# Changing a minibinder against a Psittacicella ribosomal subunit interface protein

Target, ribosomal subunit interface protein from Psittacicella (possibly a single domain): MALDVVGKAFEVTDAIKSHADKVVGKLSKLKVDLSYNTLALKKDGANYVTEYEVQTNLGRFFARGSATDCYVSITEAVNKIYDQVKKKLDKLQHPNKGKVAA

Starting binder: GPSENEVWRDLIESARDIMEDDGISDADKAEIIISIANALLADRPRIDSPLFRAALRVIEEALENEGFSEANREQIRRIIRELRQ

Structure prediction before any mutation:
């Protein structure tokens, strides 16, 4: 499922799109099916806020990244999603496990 | 810390790919380099020294791009001087 990158009153440059595509691409390592895949960017004061939403066969996941740098903000949001999906996969593969190392 | 290291590993890889992509304009290439250089200066205390050096190398190597404007080159050089202190 291709990534939709949208700017909320914010220009999405080719560099921003390229970076977003690159980091989202690591989700393919988790072997989940995506129904949709949307990353939204906005500026909120001094911070860039990235909201990243995916719908998967394991459910809907959402995360927010916030940083004074746009590329850092994007990467934070995607890494949070990666961790959420991986934790869900680990729980499904290891039900009843008390703790799973991240 | 560990989360900042993961972010910077991804940023370094992405920046290298973008600098090698002829489909991306020199203006957009300069924009990401200036952006991550400033972020590197801010994040320095929270990332591992080998990653810091790798990120700095990407920024330094970006100056080999003949397509950057002189204004962008000067800004990148100024940030590099701060990073080397």
């Amino acid at each position: 499922m291709a990534l939709d990158v949208v700017g909320k009153a914010f220009e999405v440059t080719d560099a921003i799109k390229s970076h977003a595509d690159k980091v989202v691409g690591k989700l393919s390592k988790l072997k989940v099916d995506l129904s949709y895949n949307t990353l939204a960017l906005k500026k909120d004061g001094a911070n860039y806020v990235t909201e990243y939403e995916v719908q998967t066969n394991l459910g809907r996941f959402f995360a927010r990244g916030s940083a004074t740098d746009c590329y850092v903000s994007i990467t934070e949001a995607v890494n949070k999603i990666y961790d959420q999906v991986k934790k869900k996969l680990d729980k499904l593969q290891h039900p009843n496990k008390g703790k799973v190392a991240a | 810390g560990p989360s900042e290291n993961e972010v910077w590993r991804d940023l370094i890889e992405s920046a290298r790919d973008i600098m090698e992509d002829d489909g991306i304009s020199d203006a957009d290439k300069a924009e990401i380099i200036i952006s991550i250089a400033n972020a590197l200066l801010a994040d320095r205390p929270r990332i591992d020294s080998p990653l810091f050096r790798a990120a700095l190398r990407v920024i330094e190597e970006a100056l080999e791009n003949e397509g950057f404007s002189e204004a962008n080159r000067e800004q990148i050089r100024r940030i590099i001087r701060e990073l080397r202190q």

All structures and outcomes here are model predictions, untested by experiment.

## Step 1: A to K at position 39

With lysine at binder position 39, predicted affinity falls sharply. A39, in the second helix, rests against the target's D69. Lysine might seem a natural partner for that acid, but the variant has no reliable pose, so its contacts cannot be read. The starting design remains the incumbent.

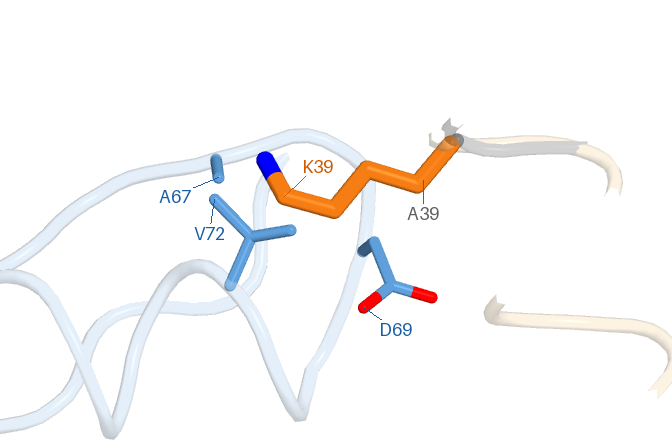
A to K at position 39, overlaid on the earlier pose near A67, D69 and V72, with the old side chain gray, the new one orange and target residues blue. Each close-up shows one of several predicted models, with close polar atoms joined by dashes; the text counts only contacts that most of the models share.

## Step 2: S to N at position 14, D to N at position 17

Computed binding goes down steeply with these two first-helix changes. Binder S14 hydrogen-bonds to target H19, and binder D17 forms a salt bridge with target K22. The asparagines keep neither interaction, only grazing the target, and the pose shifts. Either loss could be responsible.

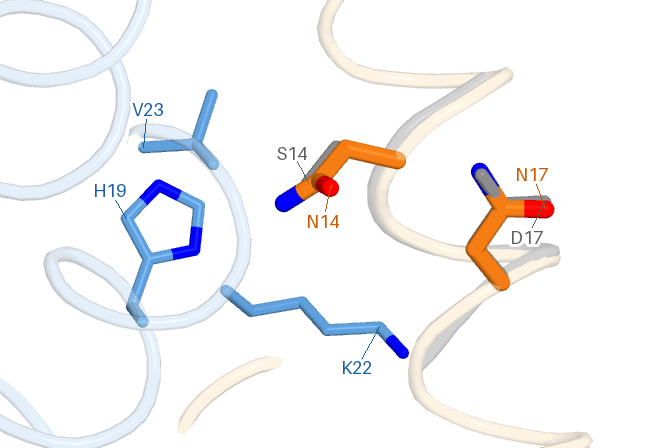
S to N at position 14 and D to N at position 17 near target H19, K22 and V23, with the old binder overlaid on the new pose.

## Step 3: V to L at position 7, D to R at position 10

This pair is expected to reduce affinity. Binder L7 covers the same target residues as valine: V72, T75 and E76. R10 gives up the aspartate's salt bridge with target K26 and hydrogen-bonds to target N79 instead. Reversing a charge near lysine is a plausible cost, though the two changes are not separated.

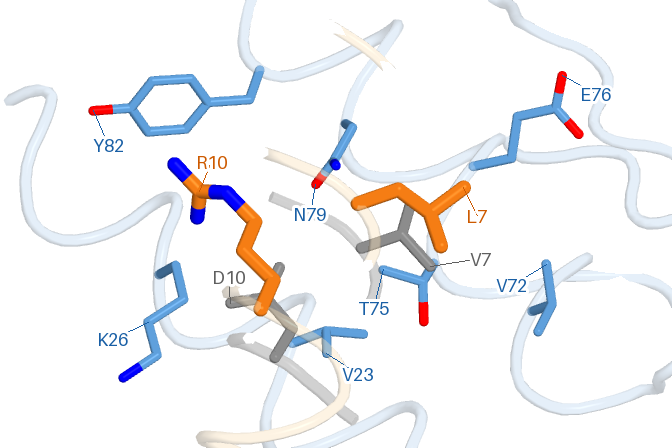
V to L at position 7 and D to R at position 10, among target residues including K26, V72, T75, E76 and N79.

## Step 4: V to I at position 7, D to Y at position 43

Predicted affinity rises with these changes together. Binder I7 lies against target T75 and E76. At the second helix's position 43, aspartate has no lasting contact, whereas tyrosine reaches target V72. Covering that nonpolar side chain with a ring may help, but neither change can claim the gain alone. Both enter the incumbent.

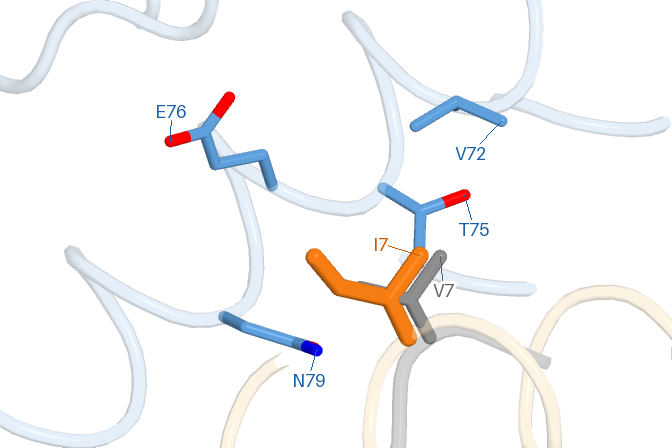
V to I at position 7, with target V72, T75, E76 and N79.

## Step 5: I to S at position 18

Serine here leaves computed binding about level. Binder I18 sits against target S18 and H19, while the smaller serine only brushes target K22. New contacts from binder W8, D21 and I24 may compensate. The incumbent keeps isoleucine.

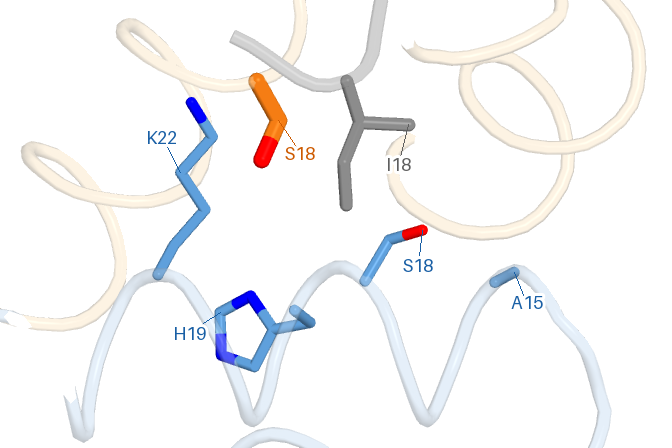
I to S at position 18, with target A15, S18, H19 and K22.

## Step 6: A to Y at position 39

Tyrosine at 39 is expected to reduce affinity greatly. It retains alanine's contact with target D69 and extends to V72, but binder Y43 loses its own contact with V72. The added bulk may crowd a closely fitted spot.

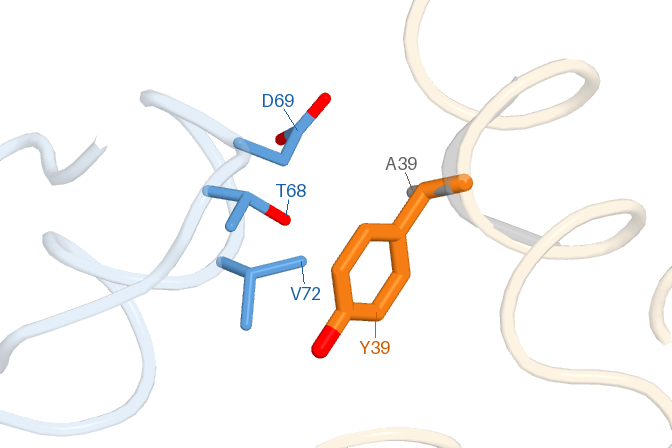
A to Y at position 39, with target T68, D69 and V72.

## Step 7: E to D at position 31

Predicted affinity holds roughly steady when this acid is shortened. In the incumbent, binder E31 hydrogen-bonds to target T13; D31 bonds to target Y71 instead. One polar contact appears to stand in for another, and E31 stays.

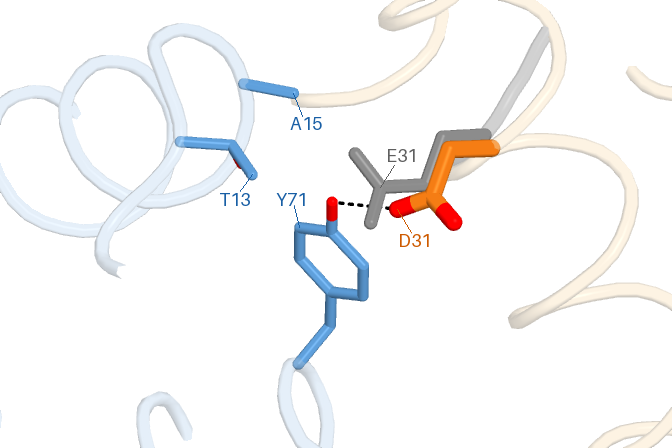
E to D at position 31, with target T13, A15 and Y71.

## Step 8: A to E at position 39

Computed binding goes far down with glutamate. Binder E39 adds a hydrogen bond to target T68, but places an acid against target D69, and binder Y43 again loses target V72. Since positive, aromatic and negative replacements all fare badly, size seems a likelier common cause than charge.

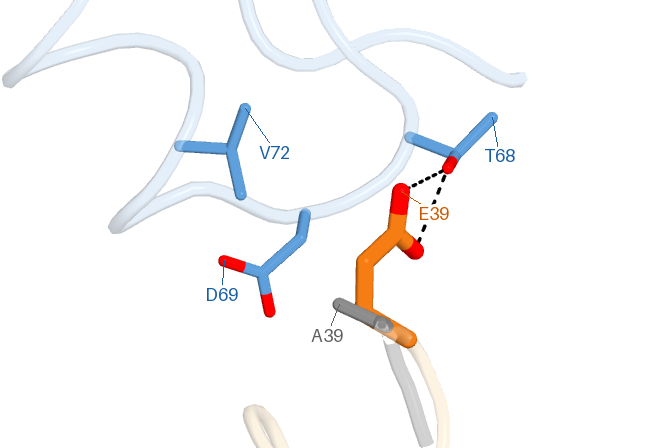
A to E at position 39, with target T68, D69 and V72.

## Step 9: S to W at position 14

Tryptophan makes predicted affinity fall heavily. It touches target H19, K22 and Y71, but serine's hydrogen bond to H19 disappears, as do binder I18's contacts with target S18 and H19. Together with step 2, this suggests that the site suits a small hydrogen-bonding side chain.

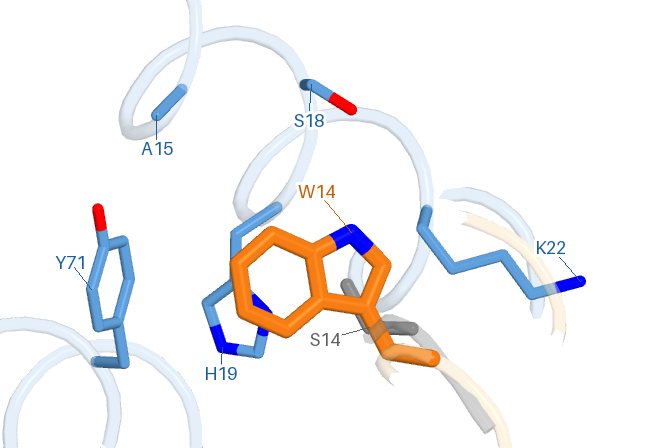
S to W at position 14, with target A15, S18, H19, K22 and Y71.

## Step 10: I to Y at position 7

A large fall in predicted affinity follows this change. Binder I7 fits against T75 and E76 on a target helix, while the tyrosine variant yields no dependable pose. The ring may be too large, but there are no trustworthy contacts to confirm that.

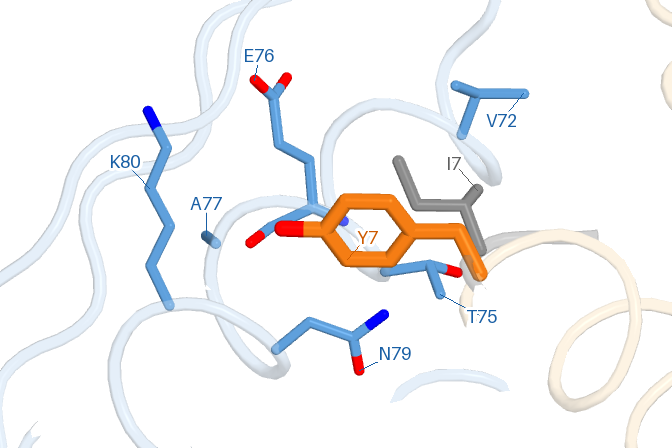
I to Y at position 7, overlaid on the earlier pose near target residues including V72, T75 and E76.

## Step 11: D to E at position 28

Lengthening this second-helix acid is expected to reduce affinity. Both versions touch target D14 and A15, and both put negative charge near D14. The contacts are unchanged and do not explain the decline.

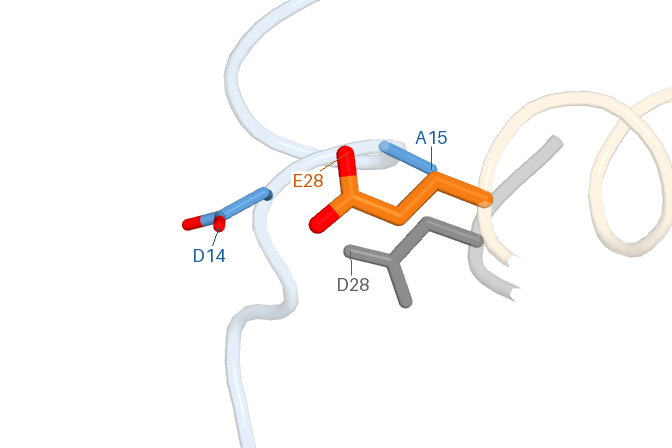
D to E at position 28, with target D14 and A15.

## Step 12: D to E at position 21

Computed binding goes up with glutamate in this binder loop. D21 has no persistent target contact, whereas E21 hydrogen-bonds to target S18 and forms a salt bridge with target K22. The extra methylene probably brings the carboxylate within reach of both. E21 joins the incumbent.

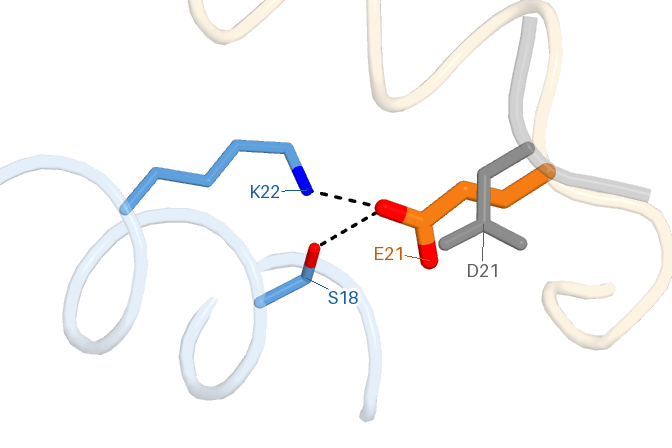
D to E at position 21, with target S18 and K22.

## Step 13: L to I at position 11

Isoleucine at this first-helix position is expected to enhance affinity. Binder L11 leans on target Y71, while I11 meets target V72. Binder I36 now contacts Y71, and binder I24 reaches target D14. Moving the side chain's branch nearer the backbone may let the nonpolar surfaces fit better. I11 is carried forward.

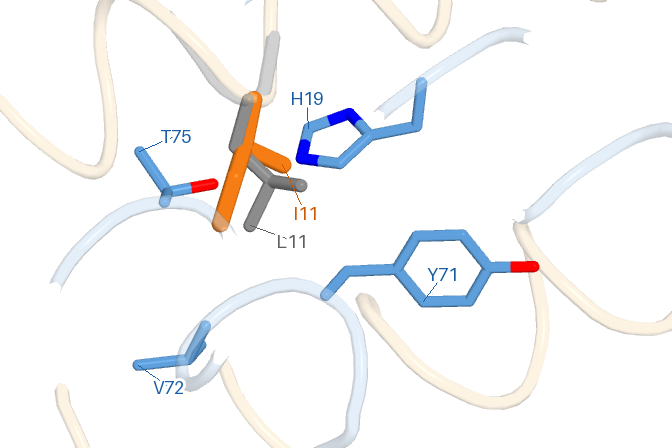
L to I at position 11, with target H19, Y71, V72 and T75.

## Step 14: I to M at position 32

With methionine, predicted affinity is essentially unchanged. Binder M32 touches target A15 and Y71, as isoleucine does. Binder E31 loses its hold on Y71, perhaps offset by contacts gained elsewhere. The incumbent retains I32.

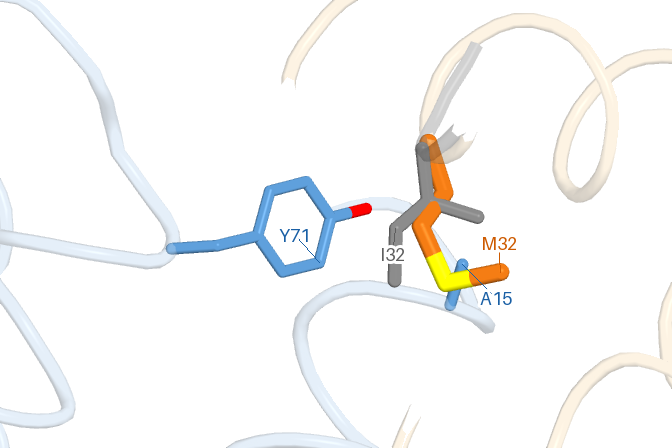
I to M at position 32, with target A15 and Y71.

## Step 15: I to T at position 11, D to F at position 28

Together, these changes send computed binding down sharply. Binder T11 leaves target V72, touching H19 and hydrogen-bonding to T75 instead. Binder F28 removes the like-charge pairing with target D14 and lies against T13 and D14, but binder I24 loses D14 and Y43 loses V72. Weaker nonpolar packing may contribute, though blame cannot be assigned to either change.

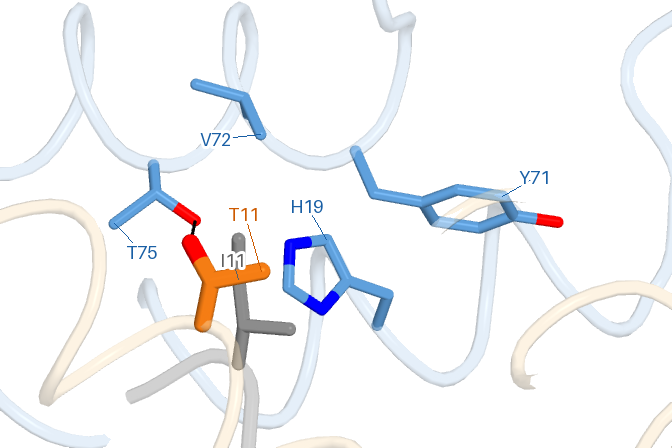
I to T at position 11, with target H19, Y71, V72 and T75.

## Step 16: I to H at position 32

Histidine is expected to leave affinity much the same. Binder H32 preserves isoleucine's contacts with target A15 and Y71, suggesting that this site accepts varied side chains of moderate size. The incumbent stands.

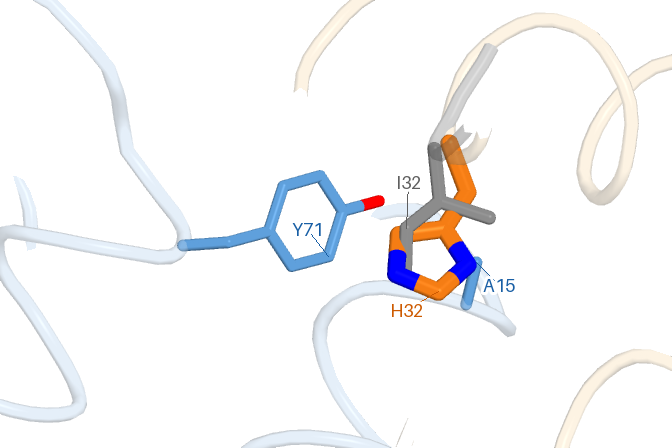
I to H at position 32, with target A15 and Y71.

## The final design

The best design is the incumbent from step 13, carrying I7, I11, E21 and Y43. Its modelled interface is confident, and its predicted affinity is far above that of the starting design.

Final binder: GPSENEIWRDIIESARDIMEEDGISDADKAEIIISIANALLAYRPRIDSPLFRAALRVIEEALENEGFSEANREQIRRIIRELRQ

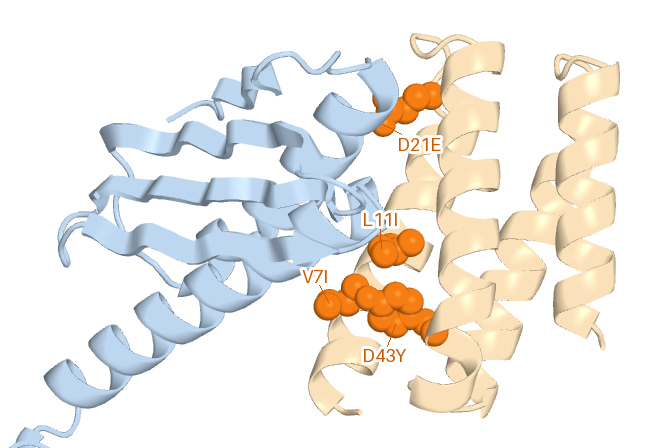
The final complex, with the target pale blue, the binder pale orange and side chains that differ from the start as orange spheres.

## What this target wants

The predictions favor nonpolar coverage of target Y71, V72 and T75. Binder I7, I11 and Y43 surround V72, although the first and last are only tested as a gain together. Binder I32 and I36 meet Y71, and position 32 also accepts methionine or histidine.

Around this patch, the predictions favor well-placed polar groups on the binder: a small serine at 14 for target H19, and a glutamate at 21 long enough for target S18 and K22. Binder D10 pairs with target K26 and D17 lies by K22; the only variants removing these acids fare worse, though each carries a second change. Binder S35 hydrogen-bonds to target D69 but is never varied, while positions 18 and 31 tolerate the smaller residues tried.

The changes to avoid, by these predictions, are enlarging binder A39, placing a bulky ring at 7 or 14, and lengthening D28 to glutamate.